The starting design is a 75-residue minibinder that rests its second and third helices against a DUF2591 domain-containing protein from Burkholderiaceae.

Target sequence: MRVEFVSGILLDYWVARASGIEFKTAREAALALDGQMAPCIFKTAQGTLRIAREDVISAWRPSSDWTIGGDIIGRERIGIIPAGIDWKAYATGDMDATSYGVDPLIAAMRAFVVSKFGKEVPDENIFIQGL

Starting design: MSKKDEKKLDKLADMLEEIKKKLEDAENLSPETIDELFKKLAKVIKDLFKLKRKYPDSEKVQSAADLAFYIMQLA

This is the structural model for those sequences.
């Protein structure tokens, strides 16, 4: 699966993976709430993602929520510039990476994922896992 | 299980049923109200883990915890 075409919940999933945040069941995520585990993401019945960390459960939408994605952009020092009608982003994780998106968050989150895993990621069906 | 802890568990179970009922109608709730419900749920789960550590074999504690895990996936 080419990262340049990944969007929505799949992009948010790979952003978590690039951040070292694992996908878990709700039962396992409850351990993170109690401080027994590192922060992790889990799936809701509506197919959205949540993050659990000590004392906190909140939505996980880095590719569409500037609060979440902006923290990643700042932490990873991701650059973003206009590119025609789209946006181009630059990240320097494990490797130097660029990617594109219809908006700046998508471009930035794709570049971050590419910087950790390269241009392609496994074709995973997260909607089957952890059920 | 002590009577004090049994009363605490009953209160936590009541709070879980209230949170569940509200989240089942989440399309009529503001995002702020939903956030407040999940903040309350996180506190309930932490208290349930305290009881689970004290009473690891309690079926009643485990049932409340399983309900809480289900509620984590709502809305």
């Amino acid at each position: 699966m080419r990262v340049e075409f990944v969007s929505g919940i799949l992009l948010d999933y790979w952003v978590a993976r690039a951040s070292g945040i694992e996908f878990k069941t709700a039962r396992e995520a409850a351990l993170a709430l109690d401080g027994q585990m590192a922060p992790c993401i889990f799936k809701t019945a509506q197919g959205t993602l949540r993050i659990a960390r000590e004392d906190v459960i909140s939505a996980w939408r880095p590719s569409s929520d500037w609060t979440i994605g902006g923290d990643i952009i700042g932490r990873e020092r991701i650059g973003i510039i206009p590119a025609g009608i789209d946006w181009k982003a630059y990240a320097t994780g494990d490797m130097d990476a660029t990617s594109y998106g219809v908006d700046p968050l998508i471009a930035a989150m794709r570049a971050f994922v590419v910087s950790k895993f390269g241009k392609e990621v496994p074709d995973e069906n997260i909607f089957i896992q952890g059920l | 299980m002590s009577k004090k802890d049994e009363k605490k568990l009953d209160k936590l179970a009541d709070m879980l049923e209230e949170i569940k009922k509200k989240l089942e109608d989440a399309e009529n709730l503001s995002p702020e109200t939903i956030d407040e419900l999940f903040k309350k749920l996180a506190k309930v789960i932490k208290d349930l883990f305290k009881l689970k550590r004290k009473y690891p074999d309690s079926e009643k504690v485990q049932s409340a915890a399983d309900l809480a895990f289900y509620i984590m996936q709502l809305a």

Binder Phe38, Ile45, Phe49, Phe69 and Met72 cover a largely nonpolar patch that includes target Ala30, Leu33 and Ile57, while binder Lys46, Arg53 and Asp66 form salt bridges. All structures and outcomes here are computed, not measured. Each design makes swaps in the template, the best design so far.

## Design 1: Q73K

Binder Gln73 touches target Ala26 and Thr44 and hydrogen-bonds to the backbone of Lys43 and Ala45. How does Q73K affect the predicted bound state?

It is essentially unaltered, and the template stays. Lysine loses only the bond to target Lys43, which suggests that bond matters little.

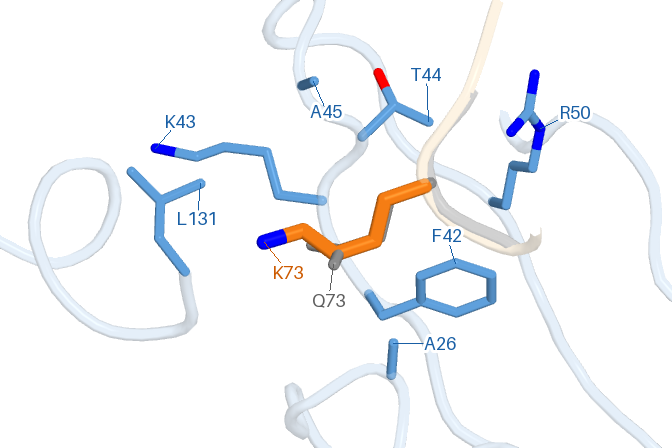
Q73K near target Lys43, Thr44 and Ala45, with the old side chain gray, the new one orange and target residues blue. Throughout, dashed lines are the polar contacts of just the one model drawn; the discussion ignores those that don't recur across predictions.

## Design 2: F38L, A42L, F69N

Binder Phe38 lies against target Arg50 and Ile57, Ala42 against target Asp55, and Phe69 against target Arg27 and Ala30. Is predicted binding stronger or weaker with these swaps?

Far weaker. The binder cannot be placed reliably, so neither contacts nor any single swap can be blamed.

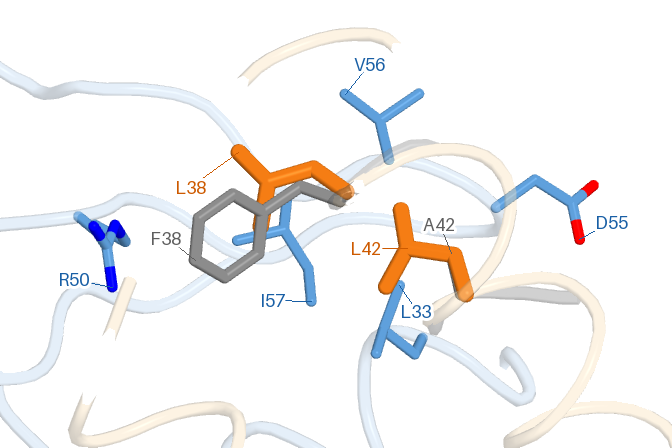
A42L and F38L overlaid on the template's pose, near target Arg50, Asp55 and Ile57.

## Design 3: F49Y, L74I, A75L

Binder Phe49 covers target Ala30, Leu31 and Asp34. The binder's Leu74 backbone hydrogen-bonds to target Arg50, and its Ala75 grazes target Gln46 and Arg50. Which way does predicted binding move?

Downward. Tyrosine adds hydrogen bonds to the target backbone, but position 74 loses its bond, and salt bridges to target Glu54 and Arg27 disappear. These losses may outweigh the gains, though no swap is isolated.

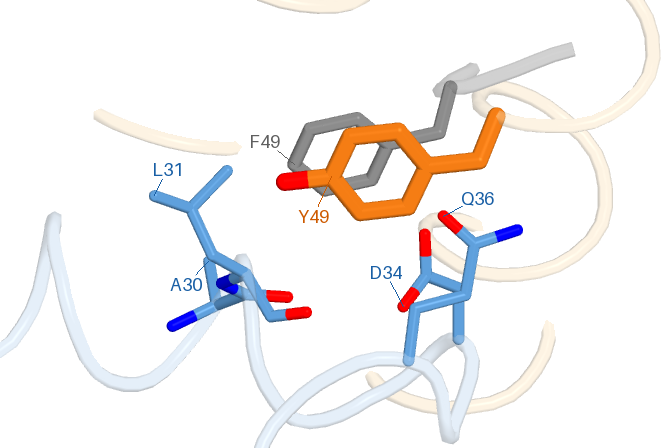
F49Y beside target Ala30, Leu31 and Asp34.

## Design 4: F49H

Here only binder Phe49, over target Ala30, Leu31 and Asp34, changes. In what direction, if any, does F49H move computed binding?

Sharply downward. Histidine keeps target Leu31 and Asp34 but loses Ala30. A smaller, more polar ring probably covers this mostly nonpolar spot poorly.

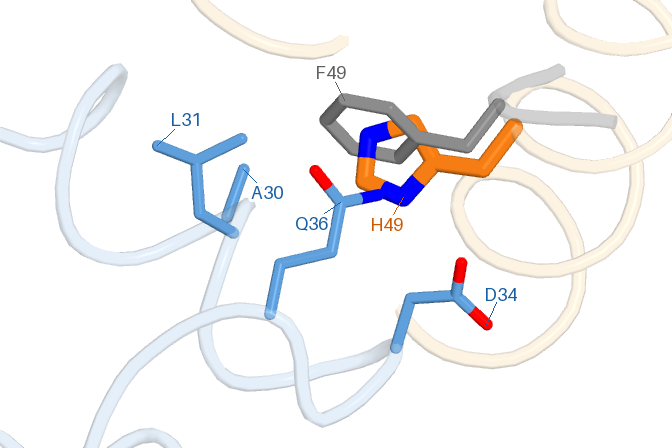
F49H beside target Ala30, Leu31 and Asp34.

## Design 5: L41V, R53Q, D66G

Binder Leu41 brushes target Ile57, while binder Arg53 and Asp66 pair with target Asp34 and Arg27. After these swaps, how well is the design expected to bind?

Much less well. Both salt bridges vanish, as do those of binder Lys46. Lost charge pairing is a likely cause, and glycine may also loosen the third helix.

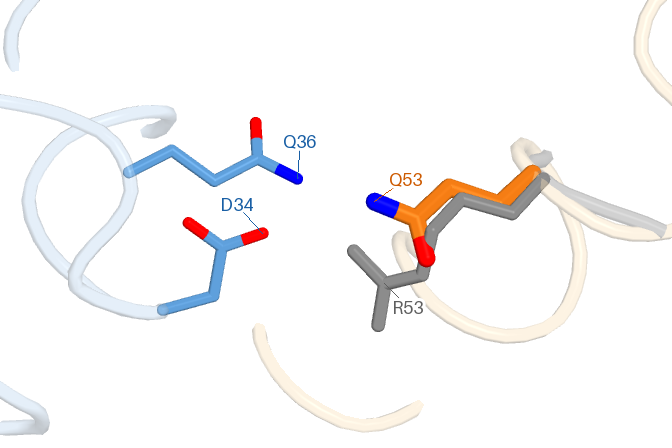
R53Q near target Asp34 and Gln36.

## Design 6: F69I

Binder Phe69, on the third helix, leans on target Arg27 and Ala30. What does F69I do to the modelled bound state?

It stabilises it, and this design becomes the template. Isoleucine keeps both contacts and adds target Ala26, while binder Ala42 now meets target Leu33. A compact, branched side chain seems to fit this alanine-rich target helix better than a ring.

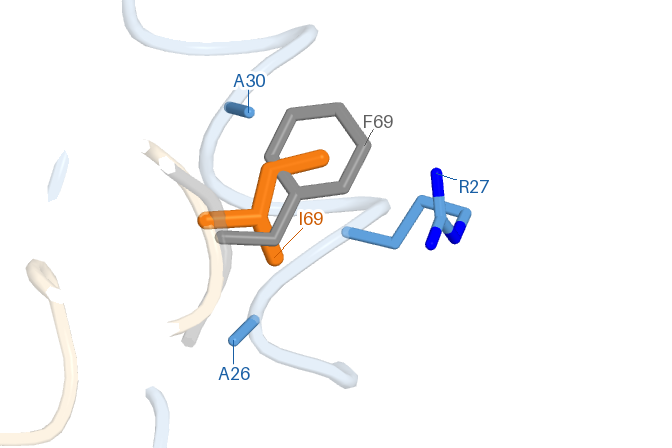
F69I against target Ala26, Arg27 and Ala30.

## Design 7: A42L, D66Y, M72K

Binder Ala42 touches target Leu33, Asp66 pairs with target Arg27, and Met72 nestles among target Ala29, Ala30, Phe42 and Ile57. Is computed binding stronger or weaker with all three replaced?

Far weaker, with no dependable bound structure. Placing lysine's charge in a nonpolar pocket is a plausible cause, but the other swaps may contribute.

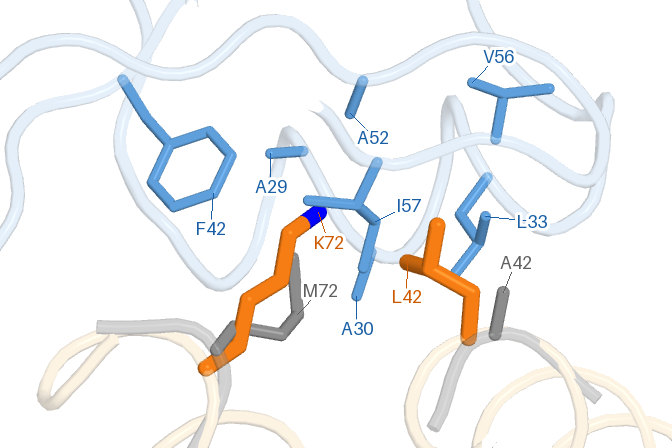
M72K and A42L overlaid on the template's pose, near target Leu33, Phe42 and Ile57.

## Design 8: A42G

Binder Ala42, on the second helix, rests against target Leu33. Which way does predicted binding move with A42G?

Downward. Glycine only skims the target, and binder Lys46 loses its salt bridges despite new contacts nearby. Removing the methyl group probably costs both packing and helix stability.

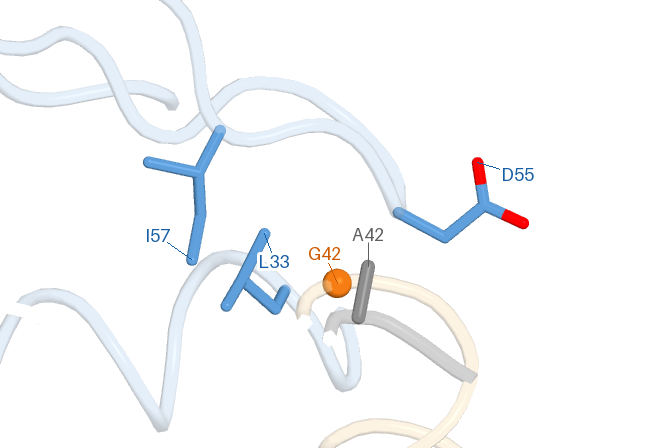
A42G near target Leu33, Asp55 and Ile57.

## Design 9: A42L, R53Y, D66E

Binder Ala42 meets target Leu33, and binder Arg53 and Asp66 bridge to target Asp34 and Arg27. Where, if anywhere, do these swaps take modelled binding?

Steeply downward. Glutamate preserves its bridge, but tyrosine makes no lasting contact. Leucine reaches more of the target, yet the binder's backbone bonds to target Arg50 disappear. Its bulk may shift the binder, though the lost bridge could matter as much.

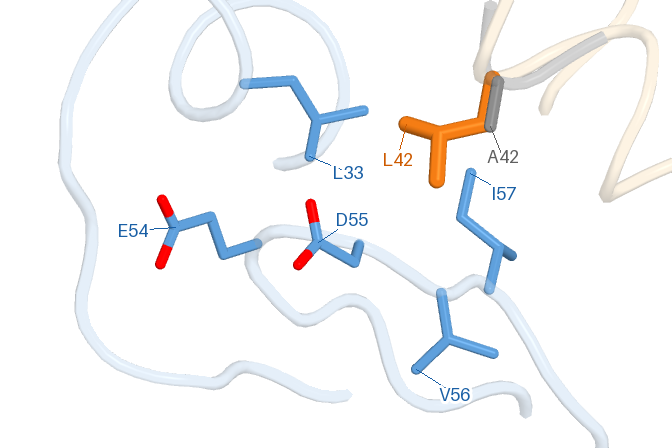
A42L among target Leu33, Asp55, Val56 and Ile57.

## Design 10: K11E, I45V, F49Y

Binder Lys11, on the first helix, has no regular target partner. Binder Ile45 touches target Leu33, and Phe49 covers target Ala30, Leu31 and Asp34. How well is this variant expected to bind?

Better than before, so all three swaps join F69I in the template. Valine adds target Ala30, tyrosine keeps the old ring's contacts, and glutamate stays off the interface. Closer packing may explain the gain, but no swap can be credited alone, and F49Y also appears in the less favorable Design 3.

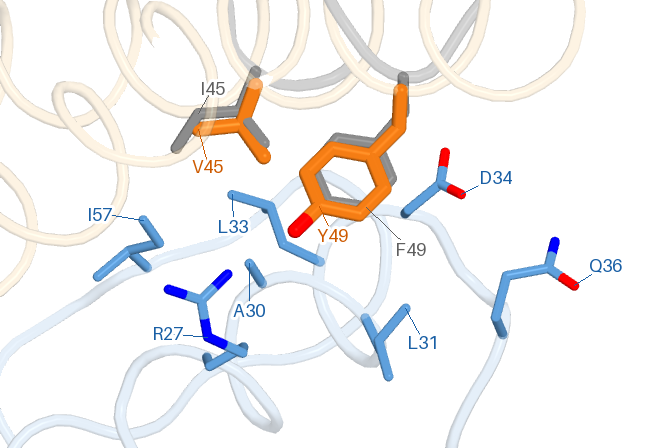
F49Y and I45V beside target Ala30, Leu31, Leu33 and Asp34.

## Design 11: M72D

Binder Met72 sits among target Ala29, Ala30, Phe42 and Ile57, its backbone bonded to target Arg50. How does M72D affect the computed bound state?

It is greatly destabilised, and no trustworthy placement emerges. Short, charged aspartate presumably cannot fill this greasy pocket, and stripping away its surrounding water would be costly.

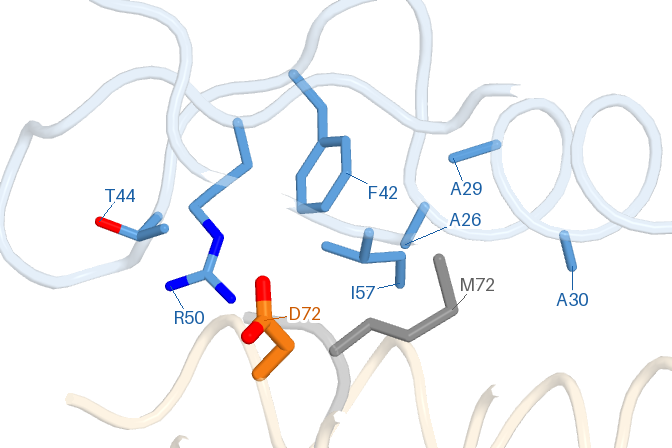
M72D near target Ala29, Ala30, Phe42 and Ile57.

## Design 12: I69Q

Binder Ile69 contacts target Ala26, Arg27 and Ala30. Does I69Q make predicted binding stronger or weaker?

Weaker. Glutamine retains only target Arg27, and binder Asp66 loses its salt bridge to that residue. A polar amide appears to be a poor match for the alanine methyl groups.

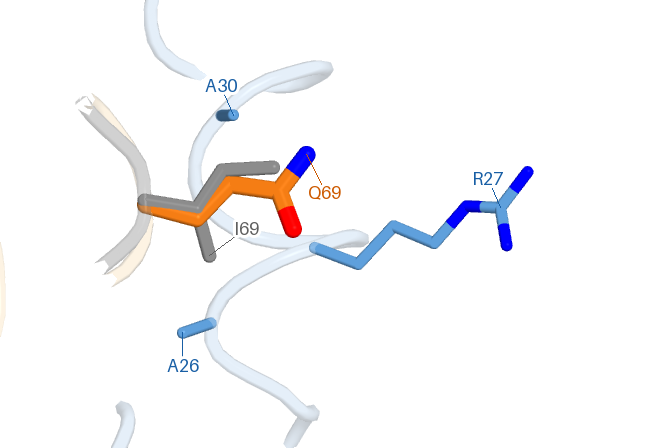
I69Q beside target Ala26, Arg27 and Ala30.

## Design 13: M72K

Binder Met72, surrounded by target Ala29, Ala30, Phe42 and Ile57, now becomes lysine with no accompanying swap. Which way does modelled binding move?

Far downward, leaving the binder's position uncertain. Lysine is long and flexible like methionine, so charge is the likelier problem. The pocket seems to reject either sign.

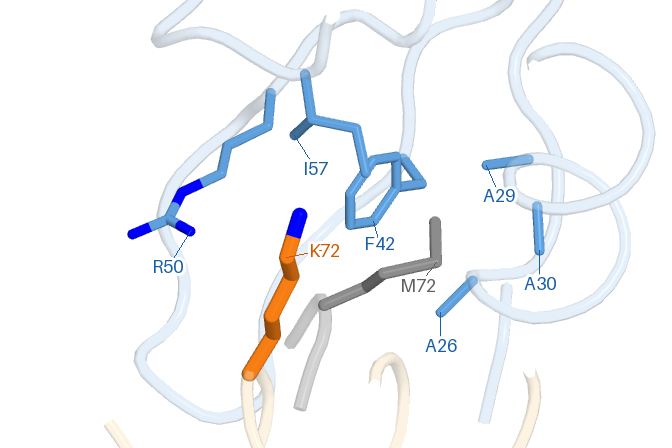
M72K near target Ala29, Ala30, Phe42 and Ile57.

## Design 14: K46Y

Binder Lys46 forms salt bridges with Glu54 and Asp55 in a target loop. In what direction, if any, does K46Y shift predicted binding?

Downward. Tyrosine lies against target Asp34 instead, and binder Ala42 picks up target Val56 and Ile57. That packing apparently cannot replace a positive charge facing the acidic loop.

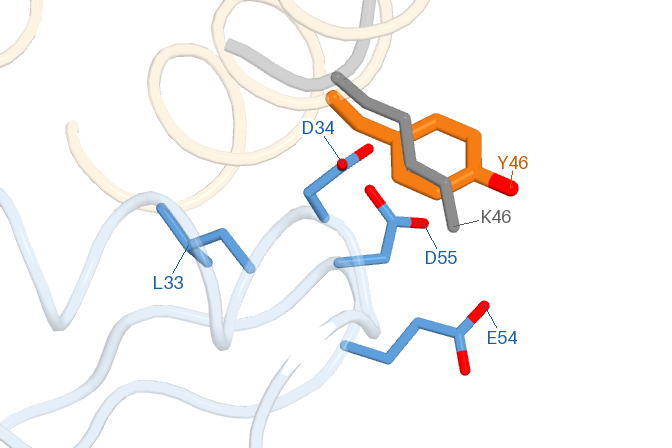
K46Y near target Asp34, Glu54 and Asp55.

## Design 15: F38I

Binder Phe38 rests on Arg50 and Ile57 in the target's strands. After F38I, how well is the design expected to bind?

Less well than before. Isoleucine touches the same residues, but binder Leu74 loses its backbone bond to target Arg50. The flat ring may hold that arginine in place better.

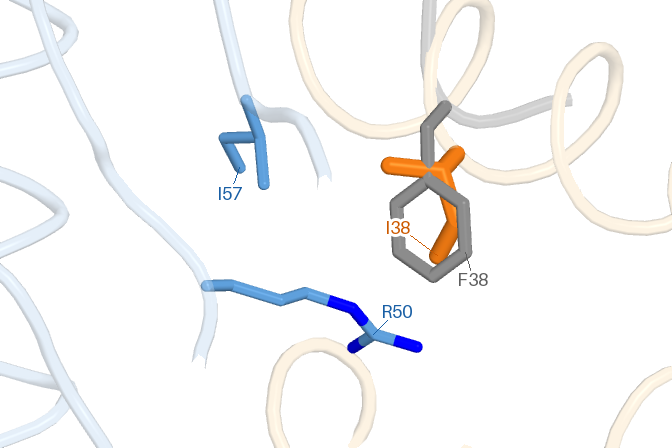
F38I against target Arg50 and Ile57.

## Design 16: F38R, A42G, I69F

Binder Phe38 touches target Arg50 and Ile57, Ala42 meets target Leu33, and Ile69 covers target Ala26, Arg27 and Ala30. What do these swaps do to the predicted bound state?

They strongly destabilise it. The new arginine sits close to the positive target Arg50, glycine makes only glancing contact, and binder Lys46 loses its bridges. Phenylalanine keeps isoleucine's partners. Charge repulsion probably adds to the penalties seen separately for glycine at 42 and phenylalanine at 69.

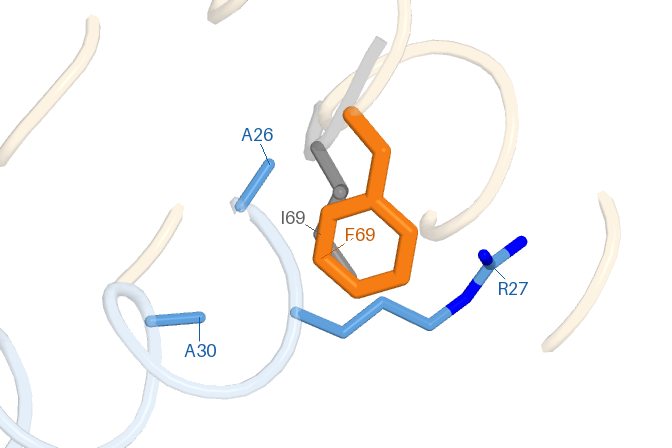
I69F beside target Ala26, Arg27 and Ala30.

## What this target wants

The best design overall is Design 10, which carries K11E, I45V, F49Y and F69I and is predicted to bind better than the start.

Final design: MSKKDEKKLDELADMLEEIKKKLEDAENLSPETIDELFKKLAKVVKDLYKLKRKYPDSEKVQSAADLAIYIMQLA

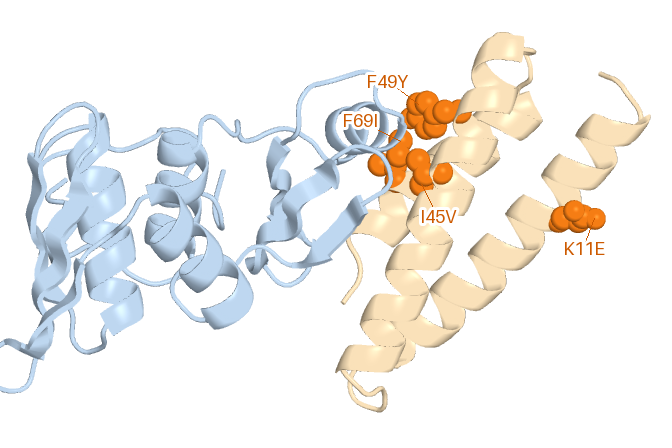
The final complex, with the target pale blue, the binder pale orange and side chains changed from the start as orange spheres.

The predictions favor a nonpolar centre on the binder's second and third helices: methionine at 72 for the pocket by target Phe42, isoleucine at 69 against the target's alanines, phenylalanine at 38 and a small alanine at 42. Position 49 suits phenylalanine or tyrosine, the latter favored only alongside I45V and K11E. Around this centre they favor complementary charges, with binder Lys46 facing target Glu54 and Asp55 and, on evidence from combined swaps, binder Arg53 and Asp66 facing target Asp34 and Arg27.

Binder position 73 tolerates lysine. The predictions argue against charge at 72, glutamine at 69, histidine at 49, glycine at 42, isoleucine at 38 and tyrosine at 46. Leucine at 42 and arginine at 38 also look risky, though neither is tested alone.